# Antibody Fv mutants against a clostridial DUF2922 domain-containing protein

Target, a DUF2922 domain-containing protein from Clostridia: MSKTLELIFVNTAGSKVTLRVAEPRDNLLESEVRAVMEQIVAKDIFTSPGGSLVGVAGARLVSRDVTEMDIV

Starting Fv, with the heavy and light chains each numbered sequentially: VH: QVQLVQSGAEVKKPGASVKLSCKASGYTFDLHFMHWVRQAPGQSLEWLGWIAPAIGLTQYSQKFQDRVTITRDTSARTSYMELSSLRSGDTAVYFCARESNPELDMSYDYWGKGTLVTVSS VL: DIQMTQSPDSLAVSLGERATINCKSSQSLLGRYNGRNYLAWYQQKPGQPPKVLIYWASTRASGVPDRFSASGSGTDFTLTISSLQAADVAVYYCHQSSGQSDTFGQGTKVEIK

The two are predicted to dock like this:
Amino acid sequence: MSKTLELIFVNTAGSKVTLRVAEPRDNLLESEVRAVMEQIVAKDIFTSPGGSLVGVAGARLVSRDVTEMDIV
Amino acid sequence: QVQLVQSGAEVKKPGASVKLSCKASGYTFDLHFMHWVRQAPGQSLEWLGWIAPAIGLTQYSQKFQDRVTITRDTSARTSYMELSSLRSGDTAVYFCARESNPELDMSYDYWGKGTLVTVSS
Amino acid sequence: DIQMTQSPDSLAVSLGERATINCKSSQSLLGRYNGRNYLAWYQQKPGQPPKVLIYWASTRASGVPDRFSASGSGTDFTLTISSLQAADVAVYYCHQSSGQSDTFGQGTKVEIK
């Protein structure tokens, strides 16, 4: 099972910007994710076409299951 | 009290890889970014990257991004830094350093004692 | 990357006298949304890791003696030791955390004259 954590921010222009993190920790708490996102905004190190990240919009954990079909 | 305990010195040949560890105690490991910084003999400090331990997010120096990997084991409260394709210019002391969190000032308030990595034929 | 340039490279000062170290960045370190300069000063003694002295350009870290002070904004920053003591013999580094990569100045060695 492949997991991706999507962190959704708002930039200065009001547009949403998604940062994707592969292989996140198991058993993440929503409060832990929010705290990291607030630190990322404070670092002001990510840029986008609509400006710097200025706020947190959401987060989601995306899981992908792959089942190999027996065609050979 | 905050402590960062680093693994012991390493001697490597060119082309090898090295994986260093930094075990944290005395604070909530998941809440502070961890930085890795090196210092070649007689030279200044050179930043390698950071990890956000709670979620595993990393950022790497552009110079090192193809060769450095920073990871963590949150249950062991330990960060790891692996540097591959070693060359003689990688001879340095490698530090881990905790980023200050409460004020978000982004300074490194606690440092490990460093691990010497020597790359020689 | 943001370049950090310290001056002088070395400095010899008599005990009890003032030591002044300058740091210049190639880009402004002023934070866009909080008005803070992301500039820190570290002291490093031989065989030891660096120790933070100053953060936000001018705020002394906990436990740092009052003889250490710092000022500056934007691209020009100064660390001052008002009355040099023997324990202050070390290399001093400025450090920026505003850019995509953190960078350090080349260091300033402070010695007793």

All structures and binding effects described here are computed predictions that would have to be confirmed by experiment.

Mutant 1. Heavy Asp30Asn, in CDR-H1, ranks far higher than the starting Fv. The aspartate forms a salt bridge with target Arg25 but also lies close to the like charge of target Glu32. Asparagine gives up the salt bridge and instead rests against Glu32 and hydrogen-bonds to it, while Arg25 gains a hydrogen bond to the backbone of heavy Ala54. A neutral amide of similar size probably helps by turning a repulsion into a favorable contact. This mutant becomes the working design.

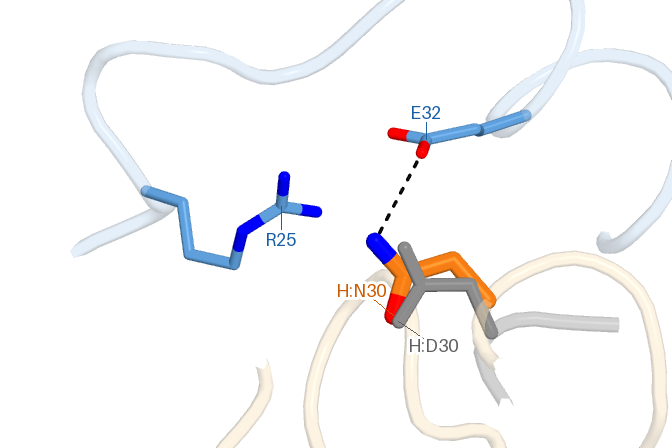
Heavy Asp30Asn with target Arg25 and Glu32; in the close-ups the old side chain is gray, the new one orange and target residues blue. Here and below, any dashes link polar atoms that lie close in one sampled model; the discussion ignores those that don't recur across predictions.

Mutant 2. Combining heavy Ala52Ile, Ala54Gly, Leu57Lys and Leu104Ser leaves the ranking about where it was. The pose shifts. In CDR-H2, Ile52 meets target Ile40 and Lys57 lies along target Ile45 and Phe46, but Gly54 lacks the alanine's contacts with target Arg25 and Glu32. In CDR-H3, Ser104 trades the leucine's packing for hydrogen bonds to target Glu38 and the backbone of target Ala35. The hydrogen bond to Glu32 passes from heavy Asn30 to heavy Thr28. Gains and losses appear to cancel, and the working design is unchanged.

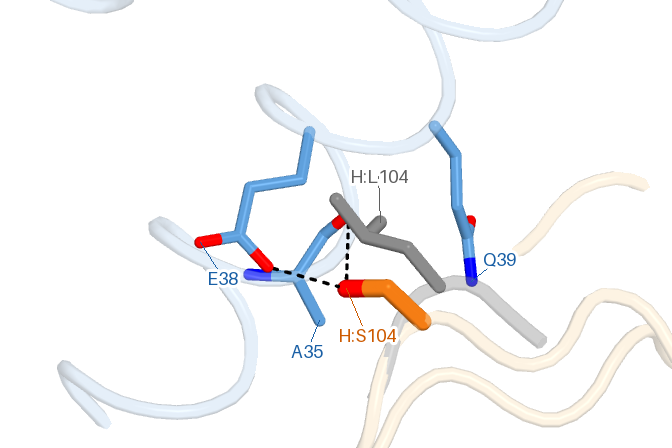
Heavy Leu104Ser with target Ala35, Glu38 and Gln39, the old binder superimposed on the new pose.

Mutant 3. Heavy Leu31Thr ranks level with the working design. The CDR-H1 leucine leans on target Glu32, whereas the shorter threonine only grazes target Gln39. Heavy Asn30 also loses its packing against Glu32, while heavy Leu57 gains contact with target Val21. The leucine's packing seems dispensable, but replacing it brings no advantage, so Leu31 stays.

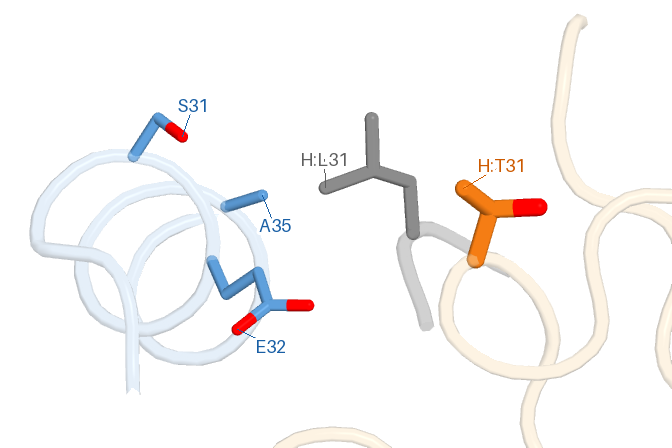
Heavy Leu31Thr with target Ser31, Glu32 and Ala35.

Mutant 4. With heavy Asn101Tyr, the design ranks much higher. The CDR-H3 asparagine hardly reaches target Gln39. Tyrosine lies against Ala35 and Gln39 of the target helix and hydrogen-bonds to its Glu38, and light Gln100 comes into contact with target Ile45. The likely advantage is that a long aromatic side chain covers helix surface the asparagine left unused while offering a hydroxyl to the acid. The mutation joins Asn30 in the working design.

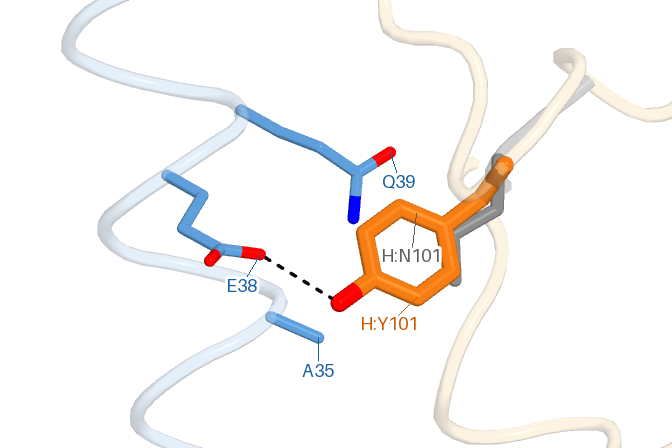
Heavy Asn101Tyr with target Ala35, Glu38 and Gln39.

Mutant 5. Heavy Thr28Asn makes no appreciable difference to the ranking. This CDR-H1 threonine has no consistent contact with the target, and the asparagine adds a hydrogen bond to target Glu32. Heavy Asn30 already serves that carboxylate, which may be why a further donor adds little. The mutation is not adopted here.

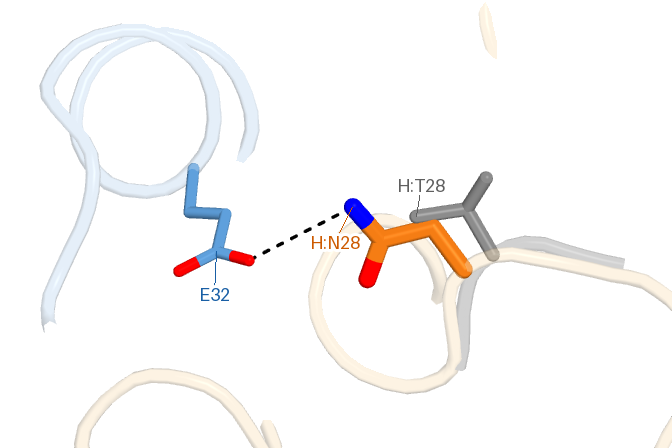
Heavy Thr28Asn with target Glu32.

Mutant 6. Heavy Phe33Tyr, Leu57Phe and Leu104Tyr, together with light Tyr33Lys, rank far lower than the working design. Heavy Tyr33 adds a hydrogen bond to the backbone of target Val36 but loses the phenylalanine's contact with target Lys43. Heavy Phe57 spreads over target Leu19, Val21, Val36, Ile40 and Phe46, well beyond the leucine's light touch. In contrast, heavy Tyr104 gives up close packing against target Glu38, Gln39 and Ala42, and light Lys33 loses the tyrosine's hold on target Thr12 and Val54. Heavy Asn30 and Leu31 lose contacts too. These losses may outweigh the added hydrophobic contact, although no single mutation can be blamed. None is kept.

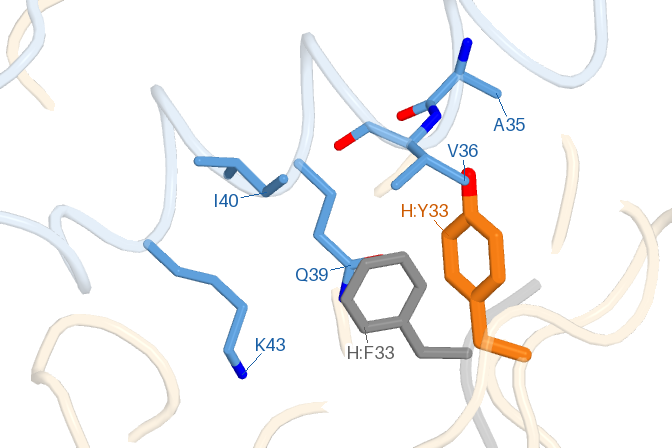
Heavy Phe33Tyr with target Ala35, Val36, Gln39, Ile40 and Lys43.

Mutant 7. Heavy Ala54Tyr sends the ranking much lower. The CDR-H2 alanine touches target Glu32 and hydrogen-bonds through its backbone to target Arg25. Tyrosine lacks that bond but contacts target Arg25, Leu28, Glu32, Val33 and Val36 and hydrogen-bonds to the backbone of target Leu29. Meanwhile, heavy Asn30 and Leu31 lose their interactions with Glu32. The ring probably crowds out an arrangement worth more than its own contacts, so the working design retains alanine.

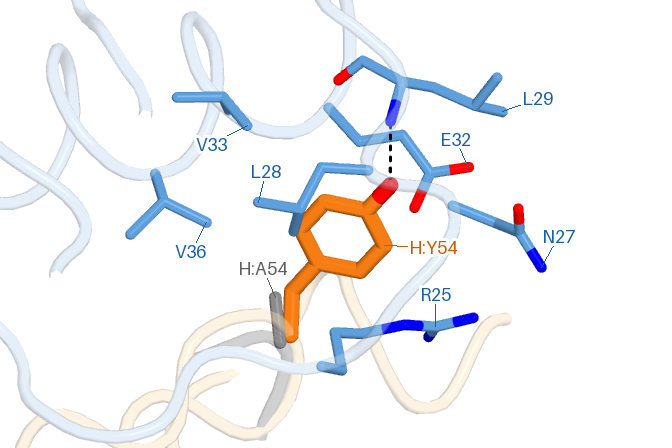
Heavy Ala54Tyr with target Arg25, Asn27, Leu28, Leu29, Glu32, Val33 and Val36.

Mutant 8. The ranking holds steady with heavy Glu99Leu. The CDR-H3 glutamate forms a salt bridge with target Lys43, whereas leucine sits against target Gln39. Heavy Leu31, Phe33 and Tyr101 gain contacts along the target helix at Ala35, Gln39 and Glu38, respectively. In exchange, heavy Phe33 and Trp50 lose contact with Lys43, and light Tyr33 loses its hydrogen bond to target Thr12. The closer fit to the helix seems to offset these losses, and Glu99 remains for now.

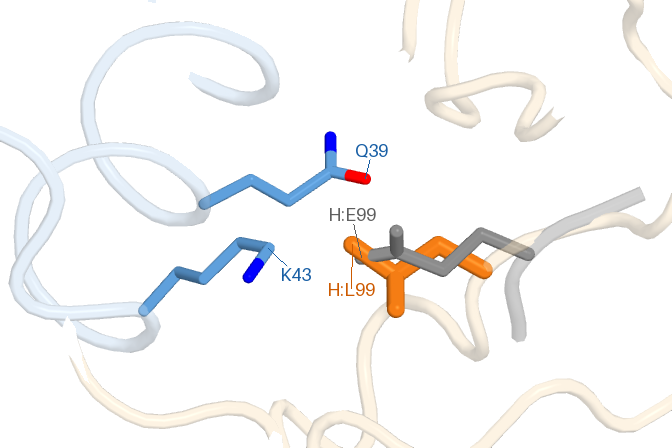
Heavy Glu99Leu with target Gln39 and Lys43.

Mutant 9. Light Gln100Ala ranks about the same as the working design. The CDR-L3 glutamine rests on target Ile45 and hydrogen-bonds to its backbone, while alanine makes only marginal contact. Those interactions appear to contribute little, and the glutamine is left in place.

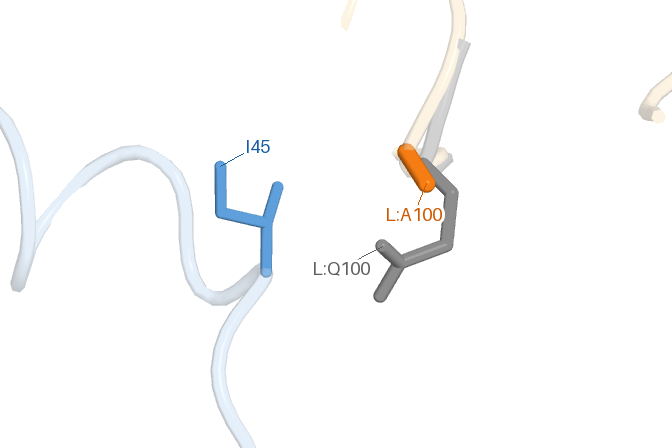
Light Gln100Ala with target Ile45.

Mutant 10. A mutant carrying heavy Ala52Pro, Glu99Asp and Leu104Asp and light Tyr38Val ranks far lower. Heavy Pro52 preserves the contact with target Val36, and heavy Asp99 keeps the salt bridge to target Lys43 while adding a hydrogen bond to target Gln39. Light Val38 loses a faint contact with target Ala42. Heavy Asp104 abandons the leucine's site on target Glu38, Gln39 and Ala42, and heavy Leu31, Trp50 and Ile55 also lose contacts. Neutral serine at position 104 is tolerated in mutant 2, so repulsion between Asp104 and Glu38 is a plausible cause, though it is not tested alone. The set is discarded.

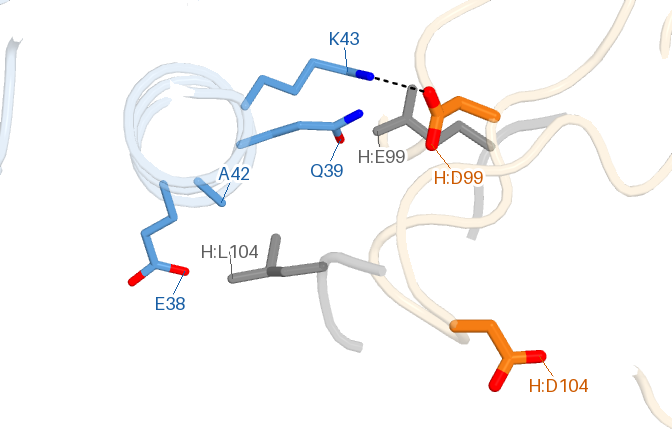
Heavy Glu99Asp and Leu104Asp with target Glu38, Gln39, Ala42 and Lys43.

Mutant 11. Heavy Leu31Asn, Phe33Tyr and Ser100Leu with light Arg32Lys rank much lower. The complex can no longer be placed reliably, so new contacts cannot explain the result. In the working design, heavy Leu31 and Phe33 engage target Glu32, Val36, Gln39 and Lys43 between them, whereas heavy Ser100 and light Arg32 only brush the target. Phe33Tyr also occurs in mutant 6, which makes it a suspect without establishing its role. The working design stands.

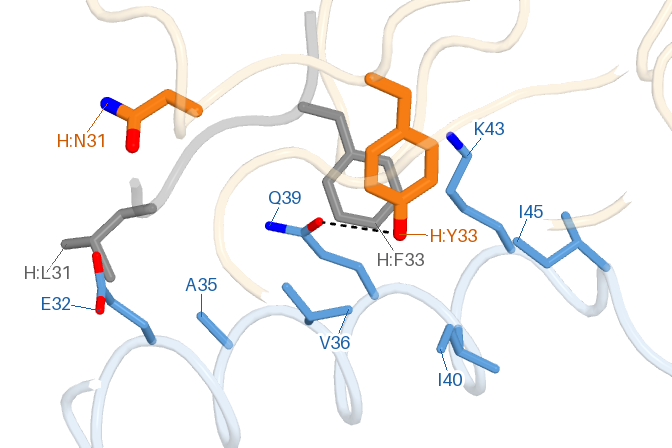
Heavy Phe33Tyr and Leu31Asn with target Glu32, Ala35, Val36, Gln39, Ile40, Lys43 and Ile45.

Mutant 12. After heavy Tyr101Ile, the design ranks far lower. Isoleucine loses the tyrosine's packing against target Ala35 and its hydrogen bond to target Glu38, and only skims target Gln39. Heavy Ile55 also parts from target Val21. Since both polar asparagine and hydrophobic isoleucine fall short here, the site probably rewards the tyrosine's reach, flat ring and hydroxyl rather than hydrophobicity alone. Tyr101 is retained.

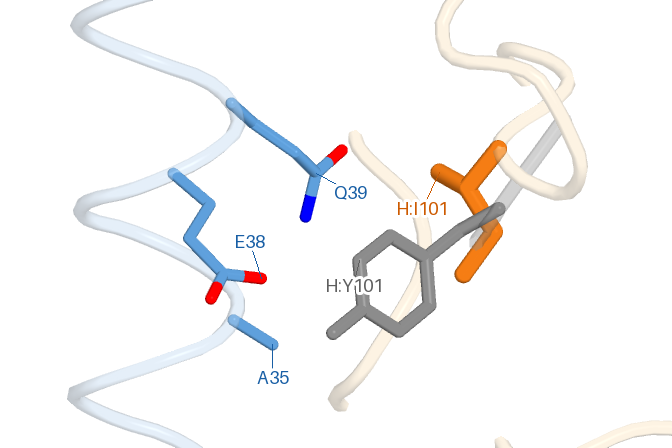
Heavy Tyr101Ile with target Ala35, Glu38 and Gln39.

Mutant 13. Heavy Thr28Asn and Glu99Leu, combined with light Ser97Pro and Ser98Tyr, rank higher than the working design. Heavy Asn28 only just reaches target Glu32, and heavy Leu99 again exchanges the salt bridge with target Lys43 for a closer fit around target Gln39. In CDR-L3, where the serines made little or no contact, Pro97 hydrogen-bonds through its backbone to Lys43, and Tyr98 lies against target Asp44 and hydrogen-bonds to it. Light Gln100 loses its hydrogen bond to the backbone of target Ile45. Each heavy mutation is neutral alone, which suggests that the light pair helps by engaging this target loop, although a joint effect cannot be excluded. All four enter the working design.

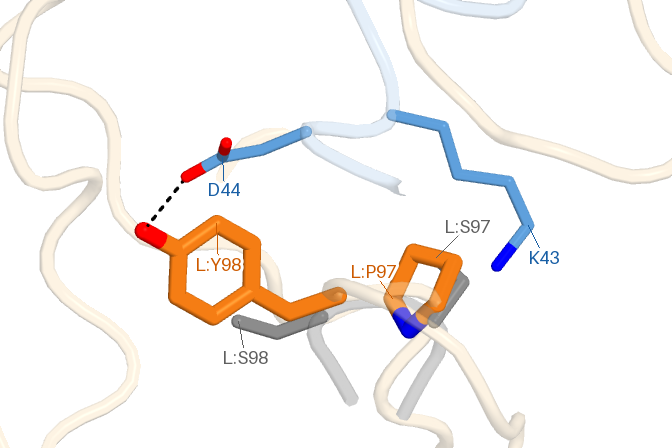
Light Ser98Tyr and Ser97Pro with target Lys43 and Asp44.

Mutant 14. Light Tyr38Phe ranks on a par with the new working design. Removing the hydroxyl from this CDR-L1 residue removes a hydrogen bond to the backbone of target Ala42, and the ring instead lies against target Lys43. The exchange appears even, and tyrosine is kept.

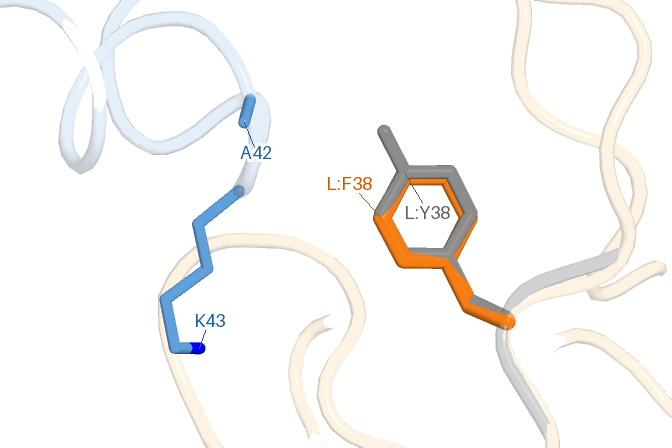
Light Tyr38Phe with target Ala42 and Lys43.

Mutant 15. Little changes in the ranking with light Tyr33Ile. The CDR-L1 tyrosine hydrogen-bonds to target Thr12 and covers target Thr12, Ser52 and Val54. Isoleucine lets go of Thr12 but still covers Ser52 and Val54, suggesting that nonpolar contact suffices here. The mutation is not carried forward.

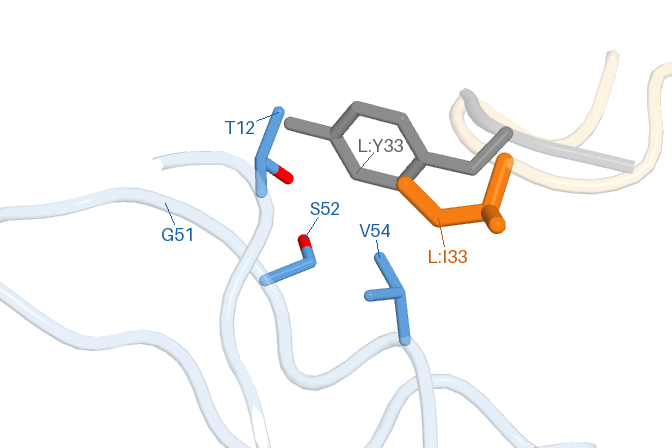
Light Tyr33Ile with target Thr12, Gly51, Ser52 and Val54.

Mutant 16. Light Gln100Ala, now in the context of the altered CDR-L3, again ranks neither higher nor lower. Most of the glutamine's contact with target Ile45 disappears, while light Tyr38 gains contact with target Lys43. This side chain seems to matter little in either background, and Gln100 stays.

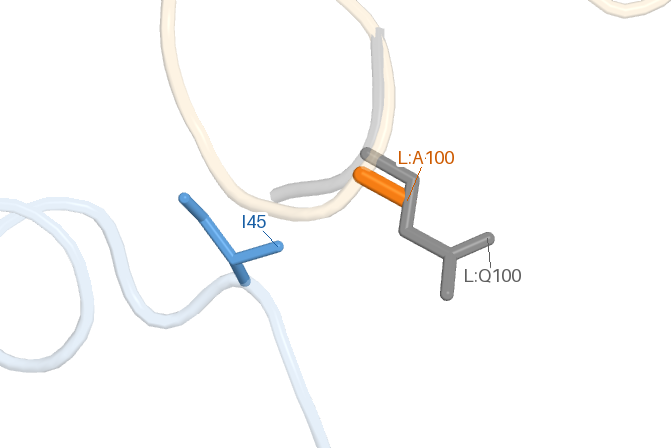
Light Gln100Ala with target Ile45.

Mutant 17. Light Arg32Lys yields a similar ranking to the working design. The CDR-L1 arginine now forms a salt bridge with target Asp44 and a hydrogen bond to target Ser52. Lysine keeps the charge but makes no lasting contact, and light Gln100 slips off target Ile45. The contacts do not explain why these losses cost so little. Arginine is retained.

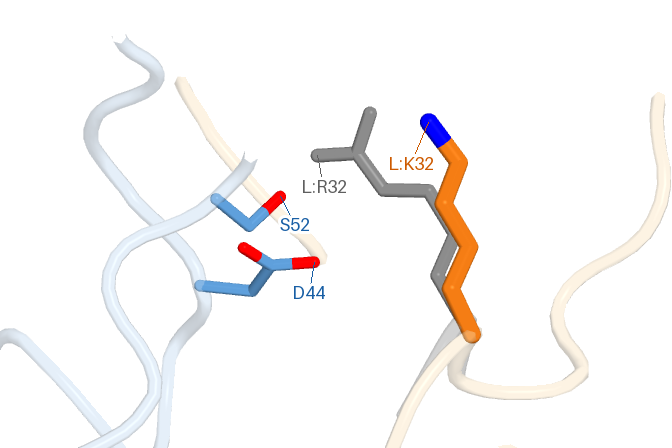
Light Arg32Lys with target Asp44 and Ser52.

Mutant 18. Light Pro97Leu leaves the ranking essentially unchanged. Leucine makes the same backbone hydrogen bond to target Lys43 as proline does, and light Tyr38 gains contact with that lysine. A main-chain interaction evidently survives without proline's rigid ring. The working design keeps Pro97.

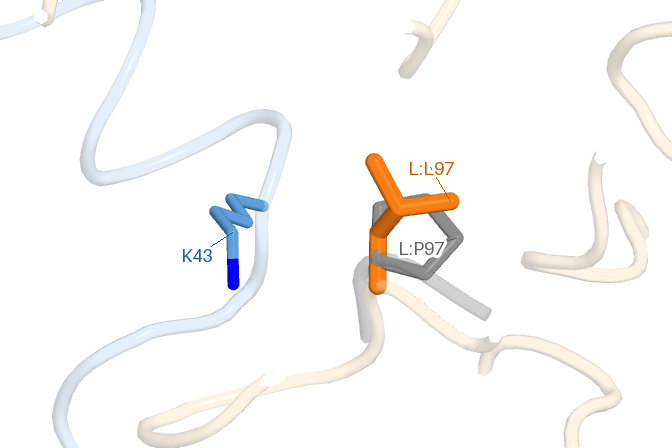
Light Pro97Leu with target Lys43.

The best design overall is mutant 13, which carries heavy Thr28Asn, Asp30Asn, Glu99Leu and Asn101Tyr and light Ser97Pro and Ser98Tyr. It ranks far higher than the starting Fv, and its interface is predicted with confidence.

Final sequence: VH: QVQLVQSGAEVKKPGASVKLSCKASGYNFNLHFMHWVRQAPGQSLEWLGWIAPAIGLTQYSQKFQDRVTITRDTSARTSYMELSSLRSGDTAVYFCARLSYPELDMSYDYWGKGTLVTVSS VL: DIQMTQSPDSLAVSLGERATINCKSSQSLLGRYNGRNYLAWYQQKPGQPPKVLIYWASTRASGVPDRFSASGSGTDFTLTISSLQAADVAVYYCHQPYGQSDTFGQGTKVEIK

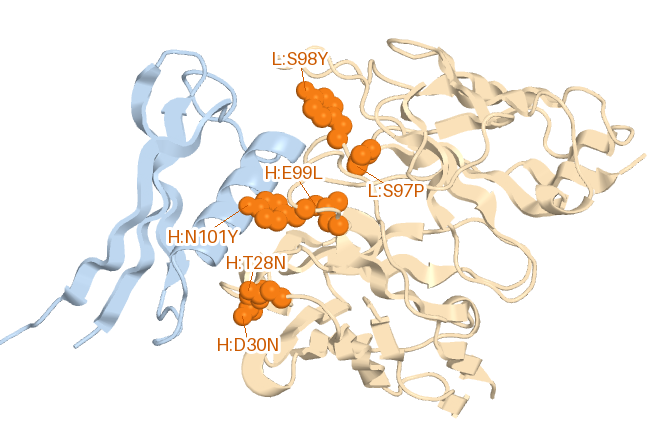
The final complex, with the target in pale blue, the Fv in pale orange and side chains that differ from the start as orange spheres.

Against this target, the predictions favor a heavy chain that follows the helix from Glu32 to Lys43. The clearest preferences are a neutral amide at heavy 30, facing target Glu32, and tyrosine at heavy 101, lying over target Ala35 and Gln39 and bonding to Glu38. Alanine at heavy 54 leaves room for the Glu32 contacts while its backbone meets target Arg25. Heavy Phe33, Trp50, Ile55, Leu104 and Met106 supply the surrounding nonpolar contact in the model, though none is tested alone, and heavy 99 accepts glutamate or leucine.

On the light chain, the predictions favor a CDR-L3 that engages target Lys43 and Asp44. In the final model, the backbones of light Pro97 and Gly99 and the carboxylate of light Asp102 hold Lys43, while light Tyr98 meets Asp44. Light positions 32, 33, 38, 97 and 100 tolerate the single substitutions tried. The predictions disfavor an acid at heavy 30, a bulky ring at heavy 54, and asparagine or isoleucine at heavy 101. Tyrosine at heavy 33 and aspartate or tyrosine at heavy 104 also warrant caution, although they appear only in combined mutants. Added contacts are not expected to strengthen binding when they displace the existing fit to the helix.